The target is a bacterial nucleotidyltransferase domain-containing protein.

Target sequence: MKPDSPTIAELVQRIVAVANPVRIILFGSAAREEMTPDSDLDVLVVVPEGQHRRRTAGKIYMNLIGFGTPVDVVVATEDDLQRYGDNFSLVYYPVLREGKEVYAAS

Starting nanobody, numbered sequentially along the chain: EVQLVESGGGLVQAGGSLRLSCAASGFTVSDYYMYWYRQAPGKEREWVAAISSDGRINYADSVKGRFTISRDNSKNTVYLQMNSLKPEDTAVYYCNVLRYNSSGVLVAYWGQGTQVTVSS

Predicted structure:
Amino acid sequence: MKPDSPTIAELVQRIVAVANPVRIILFGSAAREEMTPDSDLDVLVVVPEGQHRRRTAGKIYMNLIGFGTPVDVVVATEDDLQRYGDNFSLVYYPVLREGKEVYAAS
Amino acid sequence: EVQLVESGGGLVQAGGSLRLSCAASGFTVSDYYMYWYRQAPGKEREWVAAISSDGRINYADSVKGRFTISRDNSKNTVYLQMNSLKPEDTAVYYCNVLRYNSSGVLVAYWGQGTQVTVSS
Repeated sequence: MKPDSPTIAELVQRIVAVANPVRIILFGSAAREEMTPDSDLDVLVVVPEGQHRRRTAGKIYMNLIGFGTPVDVVVATEDDLQRYGDNFSLVYYPVLREGKEVYAAS
Repeated sequence: EVQLVESGGGLVQAGGSLRLSCAASGFTVSDYYMYWYRQAPGKEREWVAAISSDGRINYADSVKGRFTISRDNSKNTVYLQMNSLKPEDTAVYYCNVLRYNSSGVLVAYWGQGTQVTVSS
């Protein structure tokens, strides 16, 4: 199943409201268009260097209260992706190969 | 073409009030989330308030109870009523909207901003 466009737009808009992402990338079953009713939305939120990853994730999770679909949020910098993107045991590996960009800062 | 024009900023004493306007053209404000952000010198841009297409309203904790977002669809305009202003509210205030580009990616469109200065 493909995630519905209004749901993704809402997710993006809630993330952008509390963080300054460079881009937001869907991955996992949503990016592969293989969602079931039990599927979570998996997102990578790419932020500028120097931002606090855990604090940013916390602000995002707080702004997703009541969203209606479970969301797994990973916050990373471009340096994280460069350093760890080829490690097949880490979350960045599938994101960089199967991820679908849904937001870009202009 | 999409345009957002903020107005209503100025210099005000602490405890005072201002009403900001964001006049939109090129789209209908009631079809989209509309946001107010602010940016003080040397700081990251910070979300202030949002109104959803179906009328849900959220505020940043720092402004709850003091600021009110609203819209007037007949004027295609979004407002930010700011009461009980404090010096820490000093910033350039922006409105924005997220819209899809030709590749199906959401991208932010910003106005030019309006300066709010709160003196003690």

All structures and binding effects here are model predictions, and experiments might show otherwise.

## Variant 1

Q: What does V107->G in the binder's CDR3 do?

A: Predicted binding is greatly reduced. V107 rests against target S106, whereas glycine has no side chain and may loosen the loop. The variant cannot be placed reliably on the target.

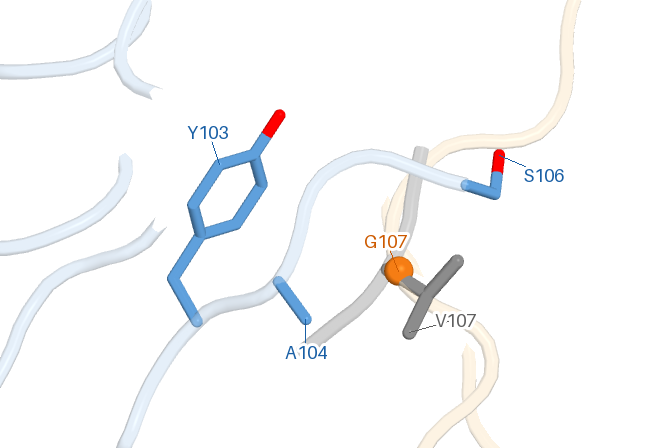
V107->G overlaid on the earlier pose, with the old side chain gray, the new residue orange, and target Y103, A104 and S106 blue. These views use one predicted model apiece and draw its polar contacts as dashes; the discussion ignores those that don't recur across predictions.

## Variant 2

Q: How do L98->H and Y100->T in CDR3 fare together?

A: The pair ranks far lower, with no dependable binding geometry. L98 lies against target Q13 and Y103, and Y100 hydrogen-bonds to target S5. Histidine may be too polar, or threonine too short.

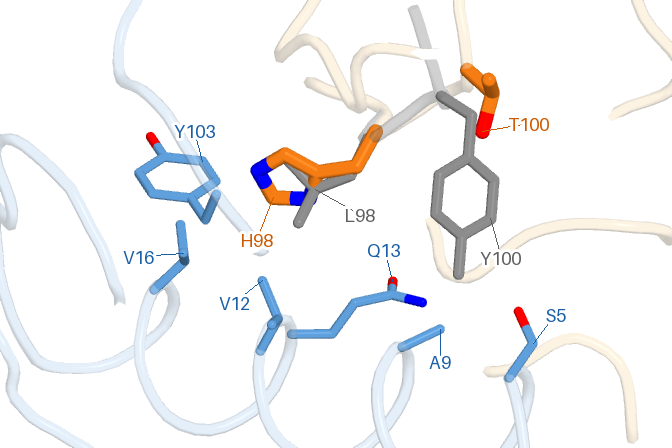
L98->H and Y100->T overlaid on the earlier pose, near target S5, Q13, V16 and Y103.

## Variant 3

Q: What follows from Y35->L in CDR1 plus L106->M in CDR3?

A: This is a much poorer predicted binder, and its placement is uncertain. Leucine cannot make Y35's hydrogen bond to the target Q13 backbone, and flexible methionine may fit target A9 and V12 less snugly than L106. Either could be responsible.

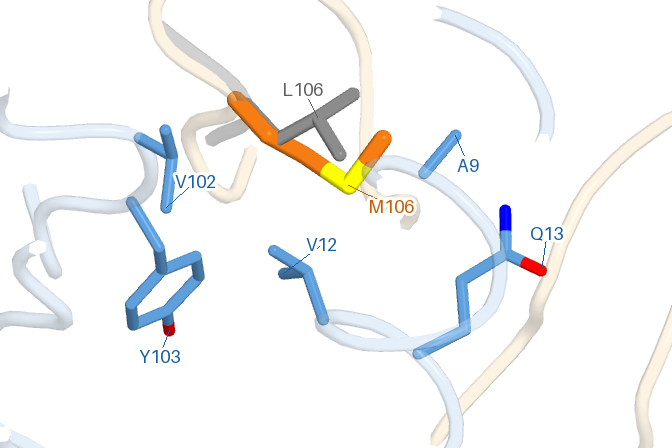
L106->M beside target A9, V12, Q13, V102 and Y103.

## Variant 4

Q: What about Y32->R in CDR1 with A108->G in CDR3?

A: Predicted binding is improved, and this becomes the running best. Y32 has no stable target contact, while arginine grazes target Q13. Position 108 trades a faint contact with target Y103 for faint ones with A104 and A105. Such marginal contacts neither explain the gain nor single out one change.

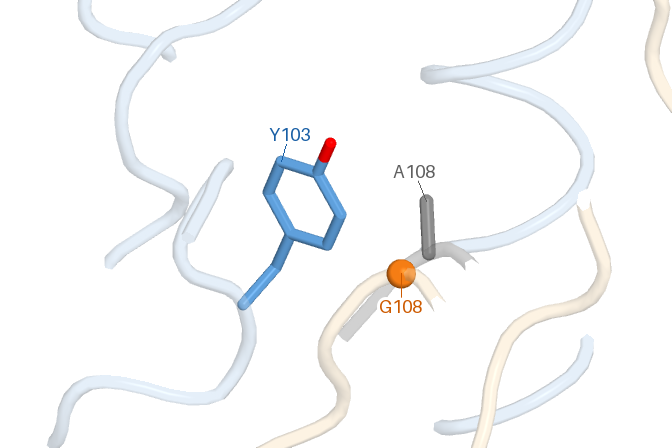
A108->G beside target Y103.

## Variant 5

Q: How does V29->I in CDR1 compare with the running best?

A: It ranks higher and is carried forward. Neither side chain steadily touches the target, so contacts offer no explanation. The extra methyl group might help support CDR1 from within.

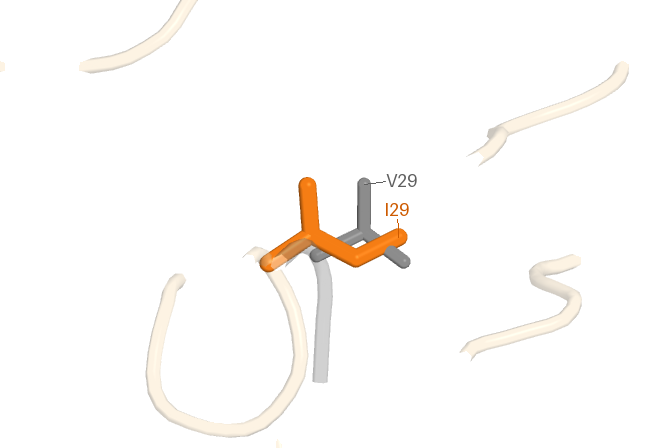
V29->I, with no target residue near enough to draw.

## Variant 6

Q: What is the effect of Y33->F in CDR1 with V107->L in CDR3?

A: The pair is predicted to be very harmful. Phenylalanine still covers target E10, Q13, R14 and A17 and adds a backbone hydrogen bond to Q13, but lacks the hydroxyl that bonds to E10. Leucine meets target A104 more fully than valine, while binder V105 loses contact with target V102. The missing hydroxyl is a plausible cause, though it is not tested alone.

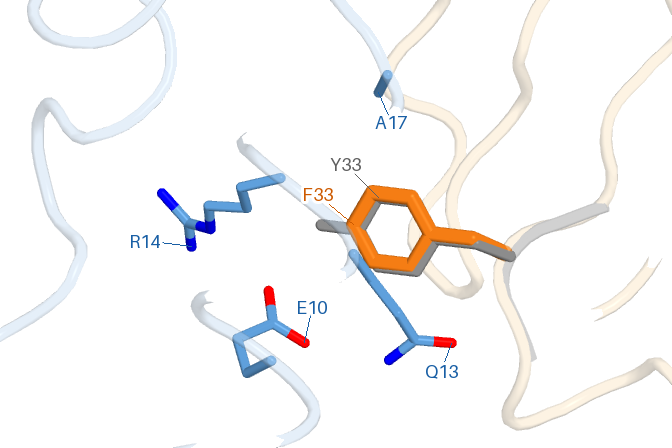
Y33->F beside target E10, Q13, R14 and A17.

## Variant 7

Q: Where does L98->W in CDR3 rank?

A: Far lower, and no convincing complex emerges. Leucine fits against target Q13 and Y103, where an indole ring is probably too bulky.

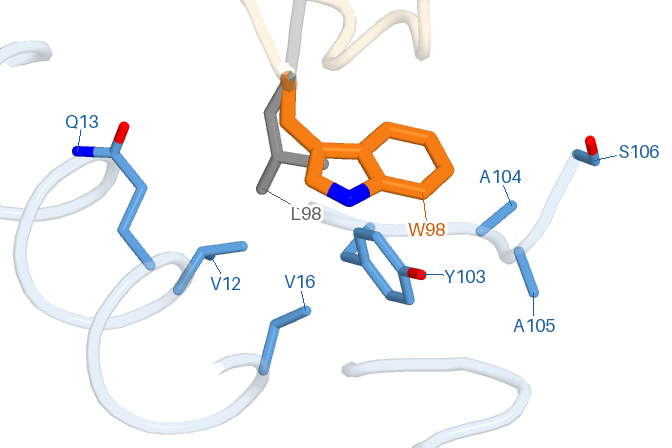
L98->W overlaid on the earlier pose, near target V12, Q13, V16 and Y103.

## Variant 8

Q: What happens with Y35->V in CDR1?

A: It comes out far behind in the prediction. Tyrosine bonds to the target Q13 backbone and lies on V16 and A17, whereas the short valine only touches Q13. The binder shifts: its Y37 and L98 gain contacts, but its Y33 loses the bond to target E10, and both Y33 and A50 leave target A17. Y35 thus appears to set the binder's orientation.

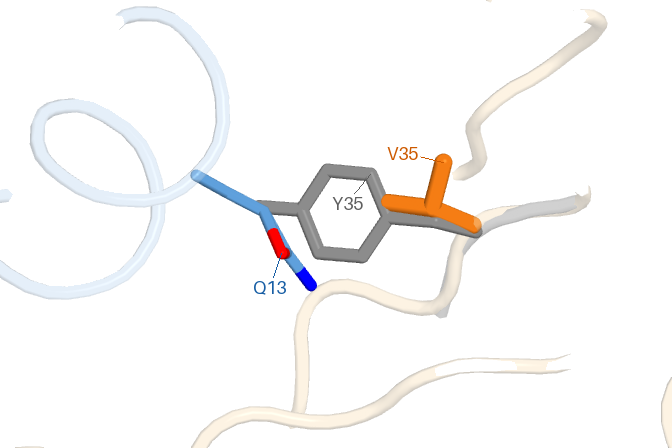
Y35->V beside target Q13, with the earlier binder overlaid on the new pose.

## Variant 9

Q: How do Y33->K in CDR1 and Y100->R in CDR3 affect the design?

A: Predicted binding is sharply reduced, leaving no trustworthy pose. The tyrosines hydrogen-bond to target E10 and S5, respectively. Lysine could in principle pair with E10, but flexible, charged chains may be poor substitutes for these rings.

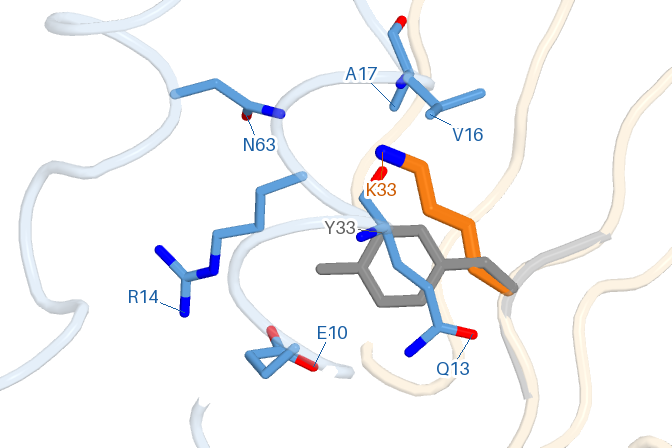
Y33->K overlaid on the earlier pose, near target E10, Q13, R14 and A17.

## Variant 10

Q: What does L106->V in CDR3 do?

A: It gives a far poorer predicted binder with no settled placement. L106 nestles against target A9 and V12 while its backbone hydrogen-bonds to those of target V102 and A104. The shorter valine may be unable to reach the helix from there.

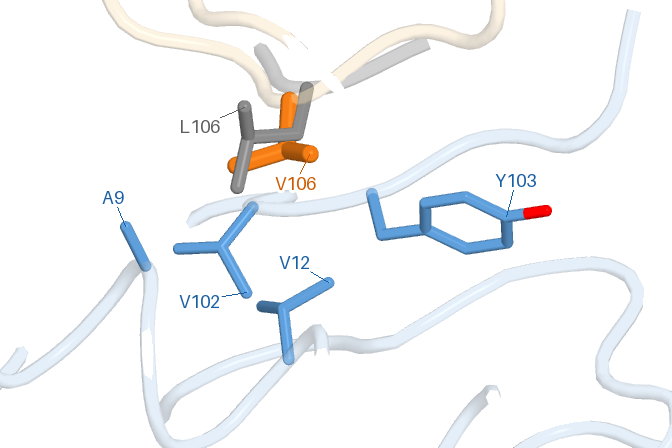
L106->V beside target A9, V12, V102 and Y103.

## Variant 11

Q: How does Y35->H in CDR1 fare?

A: It ranks much lower, and the complex is unresolved. Histidine can donate a hydrogen bond but, like leucine and valine, probably cannot reach the target Q13 backbone while covering V16 and A17 as tyrosine does.

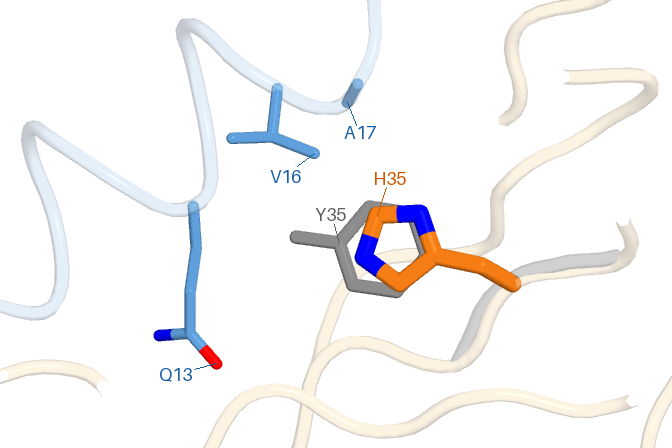
Y35->H overlaid on the earlier pose, near target Q13, V16 and A17.

## Variant 12

Q: What comes of R99->Y in CDR3?

A: The change is predicted to be strongly harmful, with no reliable bound arrangement. R99 has no lasting target contact, so the interface does not explain this. An effect on CDR3's shape is possible.

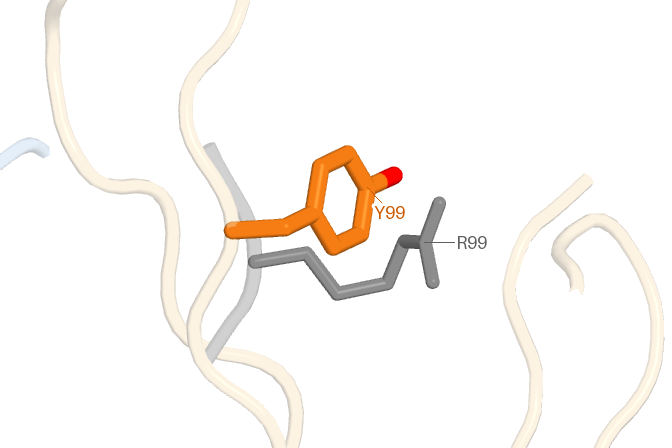
R99->Y, with no target residue near enough to draw.

## Variant 13

Q: What is the result of A50->L in CDR2?

A: Predicted binding is greatly reduced. Both side chains touch target A17, but with leucine, binder Y33 loses target R14 and A17, and binder Y35 loses target V16. The added bulk seems to push the tyrosines away from the helix.

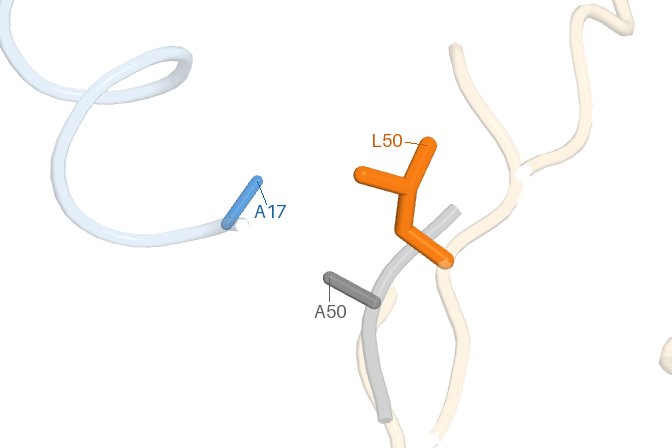
A50->L beside target A17.

## Variant 14

Q: What does I57->P in CDR2 do?

A: It comes out ahead in the prediction and becomes the running best. Neither residue makes steady target contact, but binder Y33 gains a backbone hydrogen bond to target Q13. Proline restricts the backbone and may stabilize the neighbouring binding surface.

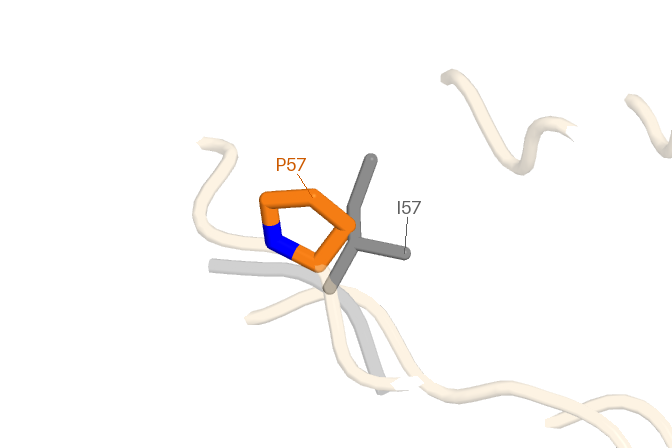
I57->P, with no target residue near enough to draw.

## Variant 15

Q: How does Y100->F in CDR3 compare?

A: Predicted binding is essentially unchanged, and the running best keeps Y100. The hydrogen bond to target S5 gives way to ring contacts with S5 and A9, suggesting that this hydroxyl is dispensable.

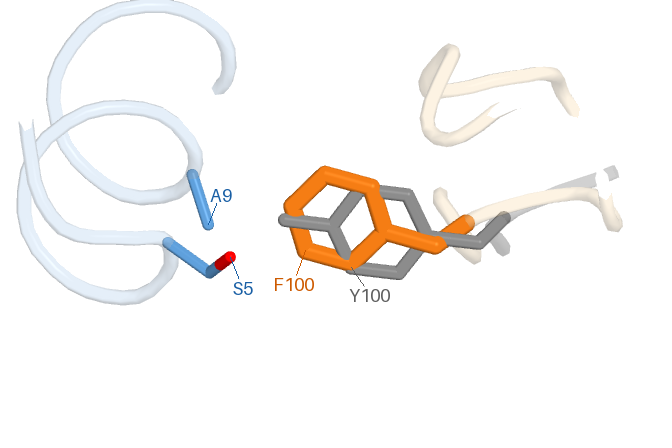
Y100->F beside target S5 and A9.

## Variant 16

Q: What happens with L106->W in CDR3?

A: It is predicted to be harmless but no real help, so L106 stays. Tryptophan keeps leucine's backbone bonds and contacts with target A9 and V12, adds contacts with V102 and Y103, and hydrogen-bonds to the P3 backbone. Meanwhile, binder Y100 trades its bond to target S5 for contacts with P3 and D4, and binder V105 leaves target E101 and V102. Gains and losses seem to cancel.

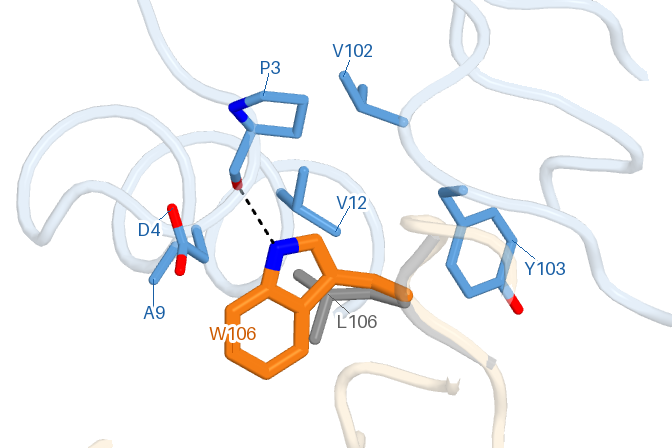
L106->W beside target P3, D4, A9, V12, V102 and Y103.

## Variant 17

Q: How do L98->Y and Y100->W in CDR3 fare together?

A: They come out far behind in the prediction, without a credible pose. Larger rings replace the leucine against target Q13 and Y103 and the tyrosine bonded to target S5. Crowding at position 98 would agree with L98->W, but the two effects cannot be separated.

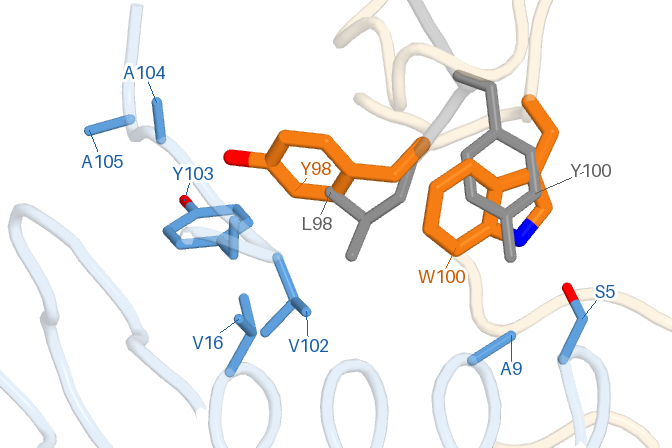
L98->Y and Y100->W overlaid on the earlier pose, near target S5, A9, V16 and Y103.

## What the predictions favor

The overall best carries V29->I, Y32->R, I57->P and A108->G, and is a far better predicted binder than the start, with a confidently modelled interface.

Final sequence: EVQLVESGGGLVQAGGSLRLSCAASGFTISDRYMYWYRQAPGKEREWVAAISSDGRPNYADSVKGRFTISRDNSKNTVYLQMNSLKPEDTAVYYCNVLRYNSSGVLVGYWGQGTQVTVSS

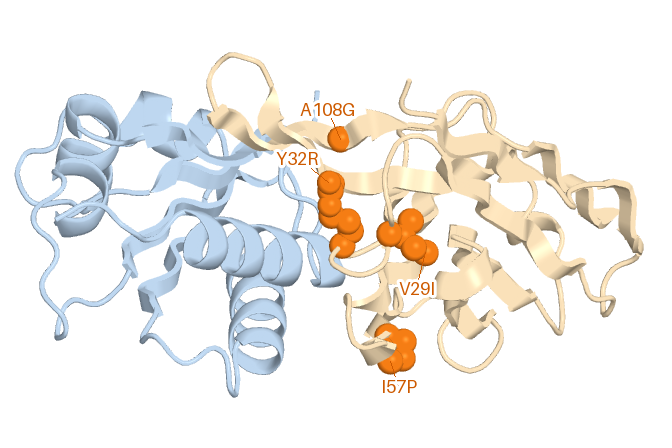
The final complex, with the target pale blue, the binder pale orange and side chains that differ from the start as orange spheres.

The predictions favor a binder that grips both the target's A9 to V18 helix and its E101 to A104 strand. On the helix, they prefer tyrosines at binder positions 33 and 35, whose rings cover the surface while their hydroxyls bond to target E10 and the Q13 backbone. Binder W47 and a small residue at 50 cover target A17, and binder D61 forms a salt bridge with target K59.

In CDR3, they favor leucine at 98, tyrosine or phenylalanine at 100, and leucine or tryptophan at 106, which reaches the helix while its backbone pairs with the strand. Binder V105 also lies along that strand.

The predictions argue against shortening binder Y35 or L106, enlarging A50 or L98, and making the changes R99->Y or V107->G. All predicted gains come from positions with little or no target contact, which favors preserving the central contacts and adjusting the loops around them.